# A nanobody against an MliC family protein

A tyrosine on one of the target's strands marks this site, along with a nearby phenylalanine and leucine and a border of acidic loops and helix. The target is an MliC family protein from Morganellaceae, and the binder is a 116-residue nanobody. All structures and binding effects here are predicted, and none is measured.

Target sequence: MKVAFPDAKTAVMVYSDEIIVLKEAVAASGARYVGENFQLWSNGKNELNLASISEDDAVKGKVAEDKGRTCKLVK

Starting nanobody: QVQLVESGGGLVQPRGSLRLSCAASGFTVKNYRMSWYRQAPGKEREMVSTIRASGGRTNYSDSVKGRFTISRDNAKNTVYLHMNSLKPEDTAVYYCNAPIFSYDPWGQGTQVTVSS

Predicted starting complex, target first:
């Protein structure tokens, strides 16, 4: 998985040859980003959790029900 | 629990048309992005088309743009791929998918064969 953070409120991911822009979302801890039915969540380590979030949950500001998978950040 | 079942493949002559169906269960296609992929023998699986949950925005690979159309019927919880102007290089097993990572839902696919 390739992800970049152009600023503190934005994540940019490549998924299936598509560029996905995710915006900062409410989180109790760490940094959560939501966009295009994806959720990225970082807890301050070199790891990200990638999950799918339903459109309804994204609109309501809810956390994704999909447990997702964890990826390591590599420079 | 989560399942995708592809159908509608077959043998078709060049310049022919087919409509593929992807029936989903265990989740609502309206709420997720849905994609079609294909895999030809000896090649890696490649993205063909994507439809977004909101607004229905679509995307296509360059190889199928202008010939294939993805659509969704929310009442039937089904995604379609309308394939026109088929070419021998479109021969592959076609899969639909939603990126629900904890389930990783892939079906058996449906074979499309375009004979020369």
């Amino acid at each position: 998985m390739k992800v970049a953070f152009p600023d503190a409120k934005t994540a940019v991911m490549v998924y299936s040859d598509e560029i996905i822009v995710l915006k900062e979302a409410v989180a109790a801890s760490g940094a959560r980003y939501v966009g295009e039915n994806f959720q990225l969540w970082s807890n301050g380590k070199n790891e990200l959790n990638l999950a799918s979030i339903s459109e309804d949950d994204a609109v309501k500001g809810k956390v994704a029900e999909d447990k997702g998978r964890t990826c390591k950040l590599v420079k | 629990q989560v399942q995708l079942v592809e159908s509608g493949g077959g043998l078709v002559q060049p310049r022919g048309s087919l409509r593929l169906s992807c029936a989903a269960s265990g989740f609502t296609v309206k709420n997720y992005r849905m994609s079609w992929y294909r895999q030809a023998p000896g090649k890696e699986r490649e993205m063909v088309s994507t439809i977004r949950a909101s607004g229905g925005r679509t995307n296509y690979s360059d190889s199928v743009k202008g010939r294939f159309t993805i659509s969704r019927d929310n009442a039937k919880n089904t995604v379609y791929l309308h394939m026109n102007s088929l070419k021998p290089e479109d021969t592959a097993v076609y899969y639909c998918n939603a990126p629900i990572f904890s389930y990783d839902p892939w079906g058996q696919g449906t074979q499309v064969t375009v004979s020369s």

Numbering is sequential along each chain and follows no antibody scheme. Each candidate carries swaps in the nanobody and is compared with the parent sequence, the best design so far.

At the start, the binder's CDR1 loop lies along target residues 52 to 56, and its Arg33 and Arg52 pair with target glutamates. In CDR3, its Phe101 rests on a largely hydrophobic patch that includes the target's Tyr15, Phe38, Leu50 and Ala51.

## 1. What does Ser102Gln do in CDR3?

Prediction: It comes out ahead and becomes the parent sequence. Serine hydrogen-bonds to the target's Asp66 through both backbone and side chain. Glutamine keeps the backbone bond and reaches target Lys67, packing against it and bonding to its backbone. The longer polar side chain probably suits this loop.

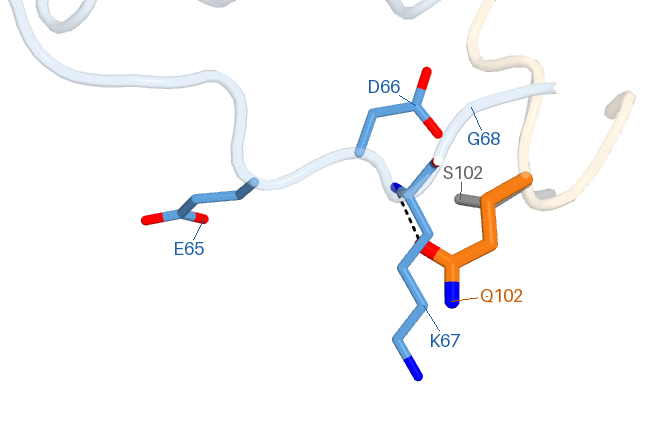
Ser102Gln beside target Asp66 and Lys67, with the old side chain gray, the new one orange and target residues blue. Dashes in these pictures mark polar contacts in a single prediction; the description keeps to bonds found in a majority of the models.

## 2. How does Asn59Val fare in CDR2?

Prediction: The ranking is about level, so the parent stays. Asparagine packs against and hydrogen-bonds to the target's Glu18, which nonpolar valine only grazes. That bond seems dispensable.

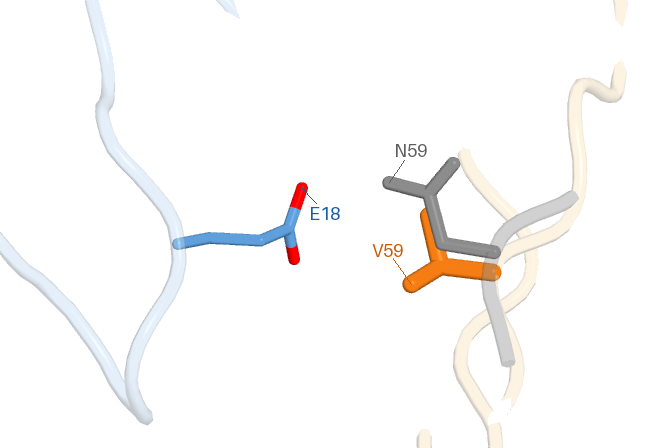
Asn59Val near target Glu18.

## 3. What about Lys30Arg in CDR1 with Ala53Ser and Ser54Gly in CDR2?

Prediction: The candidate ties with the parent and is not kept. Neither side chain at binder position 30 makes a lasting contact. Ser53 replaces alanine's packing on target Glu55 with hydrogen bonds to that residue's backbone and to target Asn37. Gly54 gives up a bond to Glu55, so gains and losses may cancel.

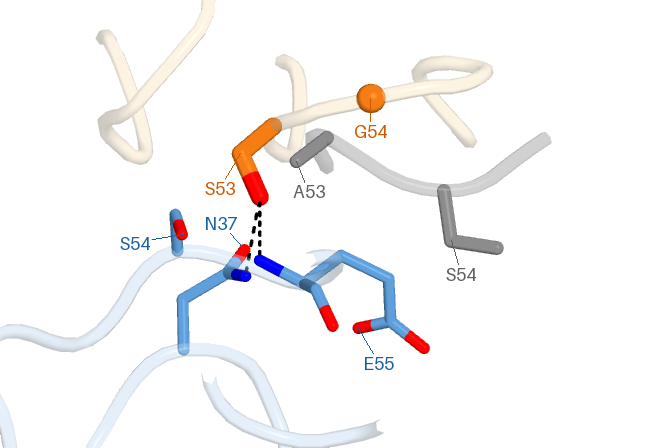
Ala53Ser and Ser54Gly with target Asn37, Ser54 and Glu55.

## 4. What happens with Asn31Lys in CDR1?

Prediction: It ranks worse. Asparagine lies against the target's Ser54 and bonds to the backbone of Glu55 and Asp56. Lysine trades all this for a salt bridge to target Glu65, which apparently does not make up for the close fit along the helix.

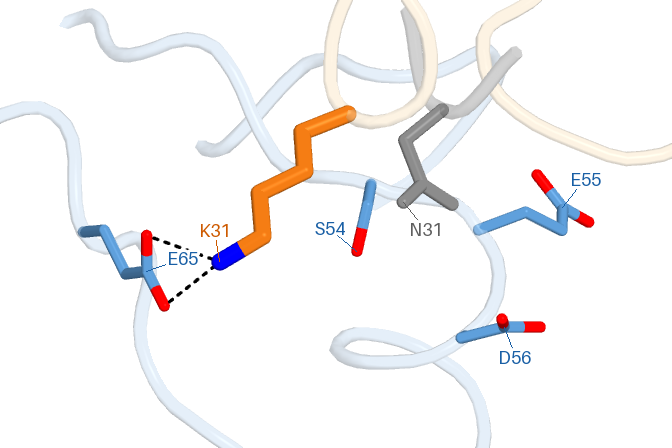
Asn31Lys with target Ser54, Glu55, Asp56 and Glu65.

## 5. How does Phe101Trp compare in CDR3?

Prediction: Tryptophan comes out behind. It touches the same target residues as phenylalanine, including Tyr15, Phe38 and Leu50, so its own contacts do not explain the result. The larger ring may disturb its neighbors, since the binder's Pro99 loses contact with Tyr15.

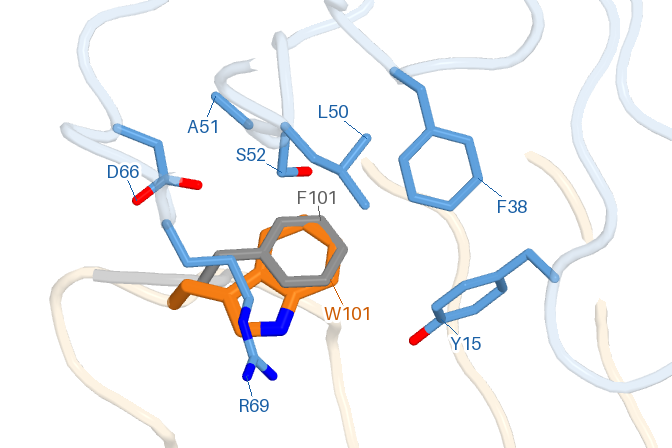
Phe101Trp with target Tyr15, Phe38, Leu50 and Ala51.

## 6. What follows from Thr50Asn and Ala53Leu in CDR2 plus Phe101Gln?

Prediction: This candidate ranks worse. Binder position 50 only brushes target Glu18 either way, while Leu53 moves from alanine's contact with Glu55 to the target's Asn37, Ile53 and Ser54. Polar Gln101 all but leaves the hydrophobic patch. That is a plausible cause, though the swaps are not separated.

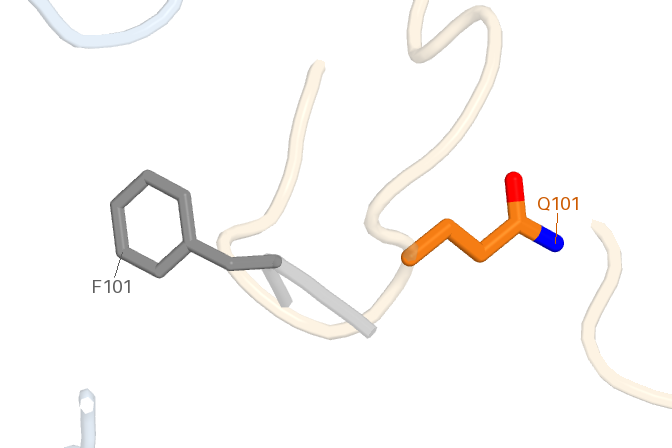
Phe101Gln, with the old binder laid onto the new pose and no target residue close enough to draw.

## 7. Where do Ser54Phe in CDR2 and Pro99Gly and Phe101Tyr in CDR3 lead?

Prediction: Together they fall behind the parent. The binder's Phe54 touches target Ser54 but loses serine's bond to Glu55. Gly99 gains a backbone bond to target Ser52 while giving up proline's packing on Tyr15 and Phe38. Tyr101 keeps most of the ring's contacts, and no single swap can be blamed.

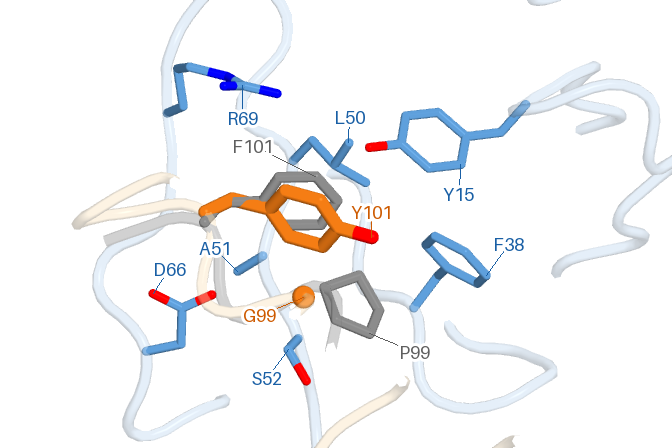
Phe101Tyr and Pro99Gly with target Tyr15, Phe38, Leu50 and Ser52.

## 8. What comes of Tyr32Glu, Ser54Tyr and Asn97Ser, one in each CDR?

Prediction: The candidate ranks far worse, and no reliable binding arrangement emerges. In the parent, Tyr32 covers target residues 52 to 54, binder Ser54 bonds to Glu55, and Asn97 grazes Tyr15. Replacing a packed ring with a negative charge near an acidic surface could be costly, but that is an inference.

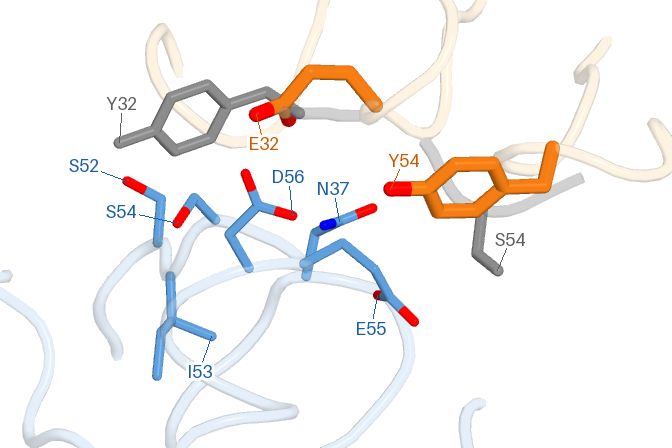
Tyr32Glu and Ser54Tyr with target Ser52, Ile53, Ser54 and Glu55.

## 9. What is the effect of Arg52Glu in CDR2?

Prediction: It comes out behind. Arginine forms salt bridges with the target's Glu18 and Glu36, whereas glutamate puts a negative charge close to both. Attraction turning into repulsion is the likely reason.

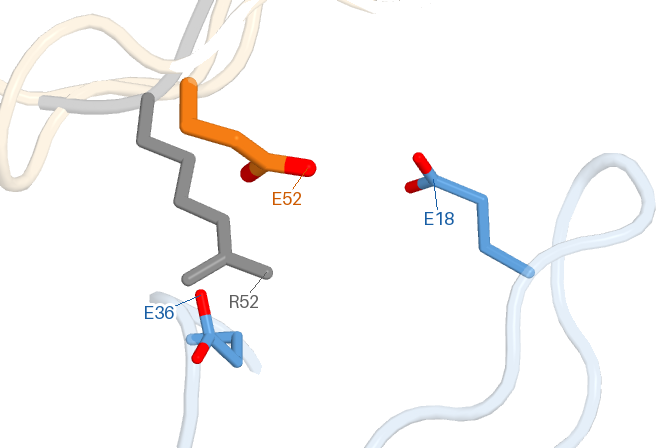
Arg52Glu with target Glu18 and Glu36.

## 10. How do Ala53Ser, Pro99Ala and Gln102Ser fare together?

Prediction: They rank about the same as the parent, which stays. Ser53 again bonds to target Asn37 and Glu55. Ala99 exchanges packing on the target's Tyr15 and Phe38 for a backbone bond to Ser52, and Ser102 trades Lys67 for a second bond to Asp66. The other swaps may offset the loss of glutamine.

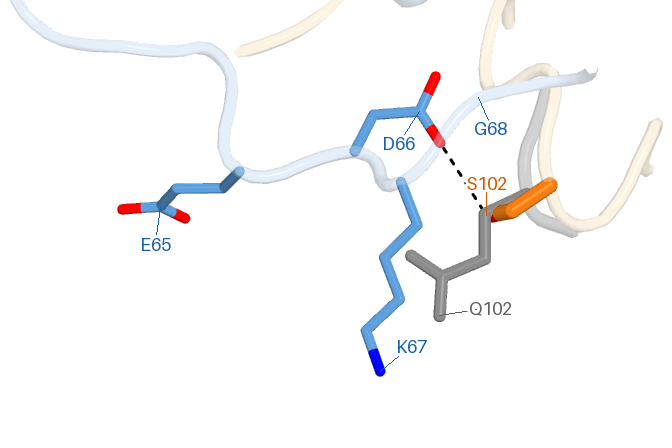
Gln102Ser with target Asp66 and Lys67.

## 11. What do Asn31Ser, Arg52Pro and Phe101Tyr do in combination?

Prediction: They come out far behind, and the model cannot place the binder with confidence. The parent uses these positions to hold the target's helix, glutamate pair and hydrophobic patch, respectively. Proline removes a positive charge and may distort CDR2, though its share of the loss is unknown.

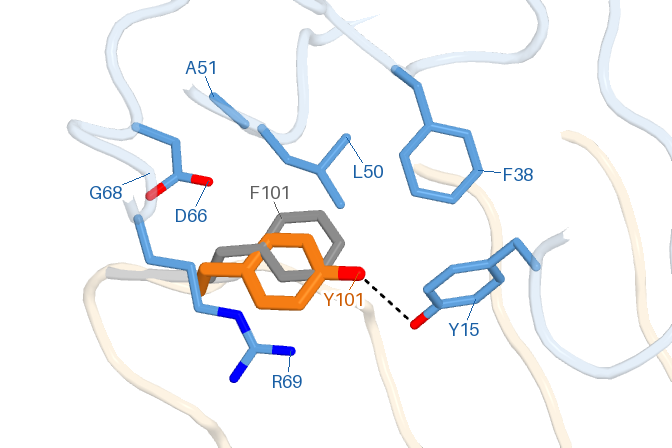
Phe101Tyr with target Tyr15, Phe38, Leu50 and Ala51.

## 12. What does Asn31Ser do alone?

Prediction: The swap ranks worse. Serine keeps the contact with target Ser54 and the backbone bond to Glu55, but loses the bond to Asp56's backbone. With longer lysine also behind, asparagine's length and amide group seem to suit this spot.

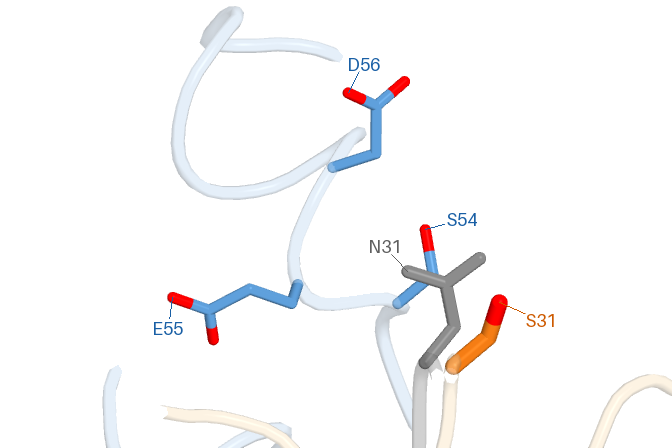
Asn31Ser with target Ser54, Glu55 and Asp56.

## 13. What about Arg52Lys, Asn97Asp and Phe101Leu?

Prediction: The result is roughly a draw, and the parent stays. The binder shifts position, with Lys52 bridging to target Glu36 but not Glu18, and Asp97 only skimming Tyr15 and Ser16. Leu101 has no lasting contact with the patch. New CDR1 contacts with target Asn37 and Asp56 might compensate, but the tie is not clearly explained.

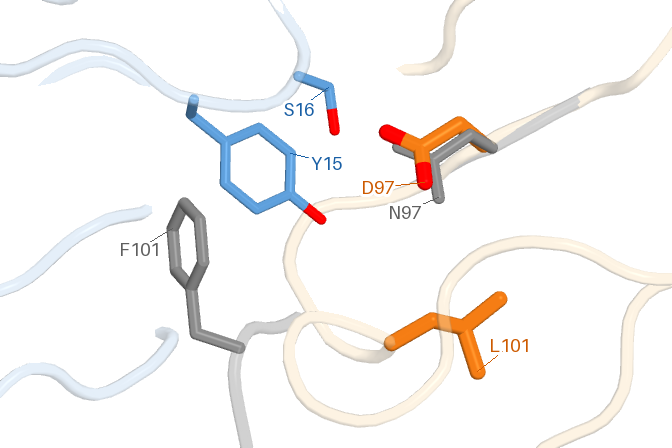
Phe101Leu and Asn97Asp near target Tyr15 and Ser16, with the old binder laid onto the new pose.

## 14. How do Ala53Ser, Asn59Val and Pro99Val compare with the parent?

Prediction: They rank far better, and all three enter the parent sequence. Ser53 bonds to target Asn37 and Glu55, while Val59 lets go of Glu18. Val99 loses Phe38 but keeps Tyr15 and adds a backbone bond to target Ser52.

Unlike proline, valine has a backbone NH to donate, and it offers more nonpolar bulk than glycine or alanine. The other two swaps have appeared in level candidates, which points toward Val99, but the gain may need the combination.

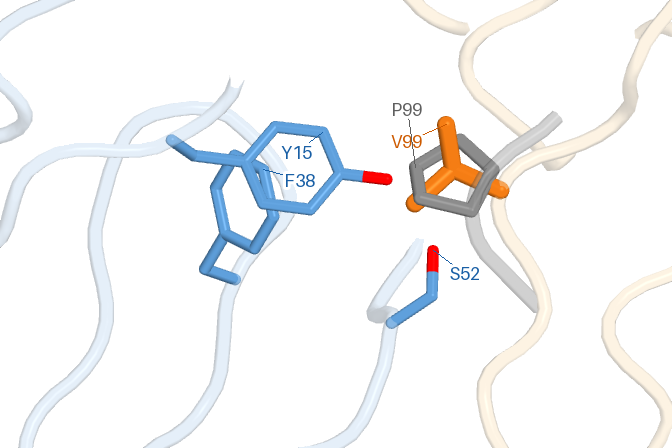
Pro99Val with target Tyr15, Phe38 and Ser52.

## 15. What happens with Phe101Val?

Prediction: Valine comes out behind. It keeps the backbone bonds to target Asp66 and Arg69 and still touches Leu50 and Ala51, but no longer reaches Tyr15, Phe38 or Ser52. It is probably too small to span the patch.

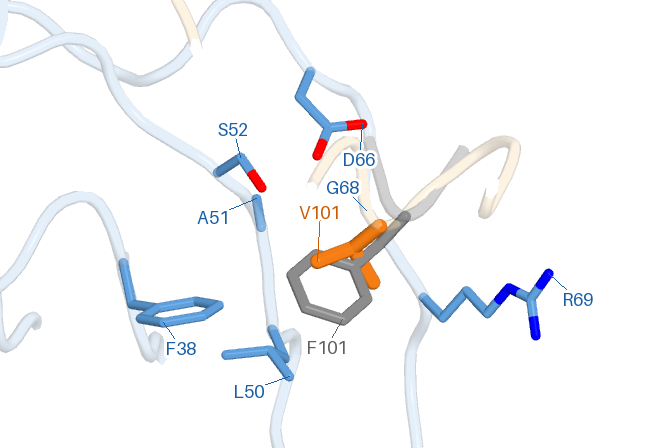
Phe101Val with target Phe38, Leu50, Ala51 and Ser52.

## 16. Where do Lys30Arg, Arg52Lys and Ser54Gly lead?

Prediction: The candidate ranks better and becomes the parent sequence. Arg30 forms a salt bridge with target Asp56, which lysine only grazed, and Lys52 retains both glutamate bridges. Gly54, like the serine before it, hardly meets the target. Nearby, binder Gly55 gains a backbone bond to target Glu55, and binder Arg57 pairs with Glu36. Better charge pairing may explain the gain, although no swap is isolated.

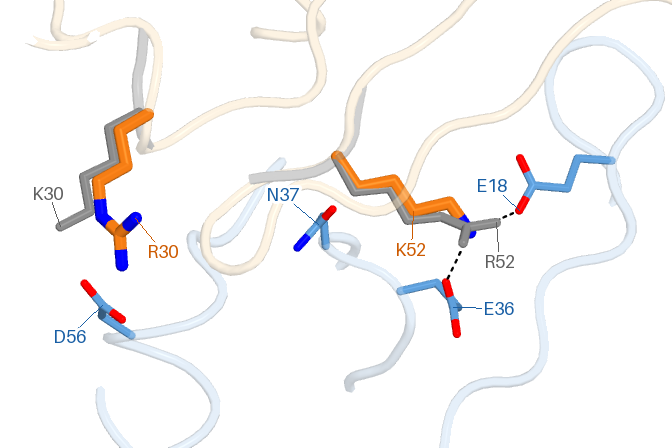
Arg52Lys and Lys30Arg with target Glu18, Glu36 and Asp56.

## 17. What follows from Arg30His and Arg33His in CDR1 plus Phe101Leu?

Prediction: This set comes out far behind. His30 has only a hydrogen bond to target Asp56. His33 bonds to target Glu36 and Asn37 but loses both salt bridges and the packing on Phe38. Leu101 still covers much of the patch, though its backbone bond to Asp66 is gone. Histidine is mostly uncharged at neutral pH, so lost charge is a likely contributor.

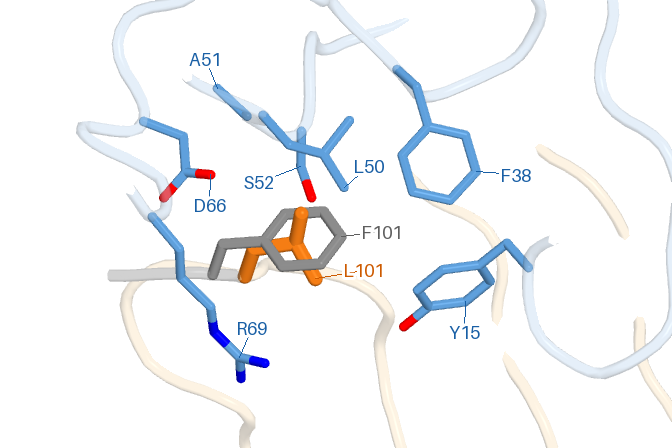
Phe101Leu with target Tyr15, Phe38, Leu50 and Asp66.

## 18. What comes of Tyr32Asn, Arg33Gly and Val99Ile?

Prediction: The candidate ranks far worse and yields no dependable model of the complex. In the parent, Tyr32 rests on target Ser52, Arg33 bridges Glu18 and Glu36, and Val99 touches Tyr15. Losing two large CDR1 side chains seems more disruptive than isoleucine's extra carbon, but the effects cannot be separated.

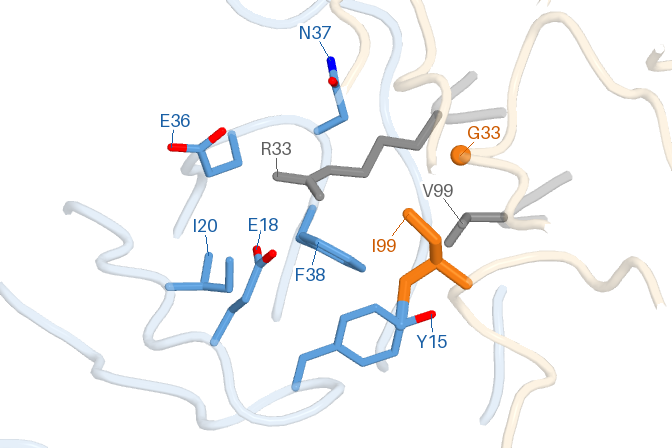
Val99Ile and Arg33Gly with target Tyr15, Glu18, Glu36 and Phe38.

## Which design leads overall?

Candidate 16 is the best, ranking far better than the start with a confidently predicted interface. It carries Lys30Arg, Arg52Lys, Ala53Ser, Ser54Gly, Asn59Val, Pro99Val and Ser102Gln.

Final nanobody: QVQLVESGGGLVQPRGSLRLSCAASGFTVRNYRMSWYRQAPGKEREMVSTIKSGGGRTVYSDSVKGRFTISRDNAKNTVYLHMNSLKPEDTAVYYCNAVIFQYDPWGQGTQVTVSS

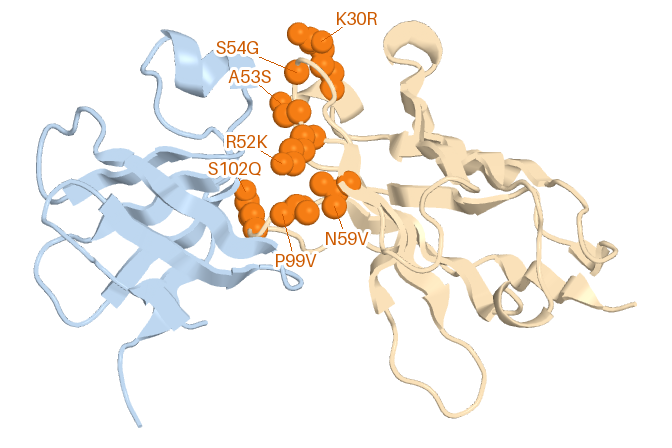
The final complex, with the target pale blue, the binder pale orange and side chains that differ from the start as orange spheres.

## What does this target want from a binder?

The predictions favor positive charge facing the target's acids: binder Arg33 and Lys52 or Arg52 at Glu18 and Glu36, supported by Arg57, with Arg30 at Asp56. A negative charge at binder position 52 is one to avoid.

On the hydrophobic patch they favor Phe101 over both larger tryptophan and smaller valine, although one shifted pose holds level without it. On either side, Val99 combines packing on target Tyr15 with a backbone bond to Ser52, and Gln102 reaches target Lys67.

Along the target's Asn37 and residues 52 to 56, the predictions favor keeping binder Asn31 over lysine or serine, and the best design pairs it with Tyr32 and a small polar Ser53. Every candidate that replaces Tyr32 or Arg33 ranks far worse, so both are best left in place, though neither is tested alone.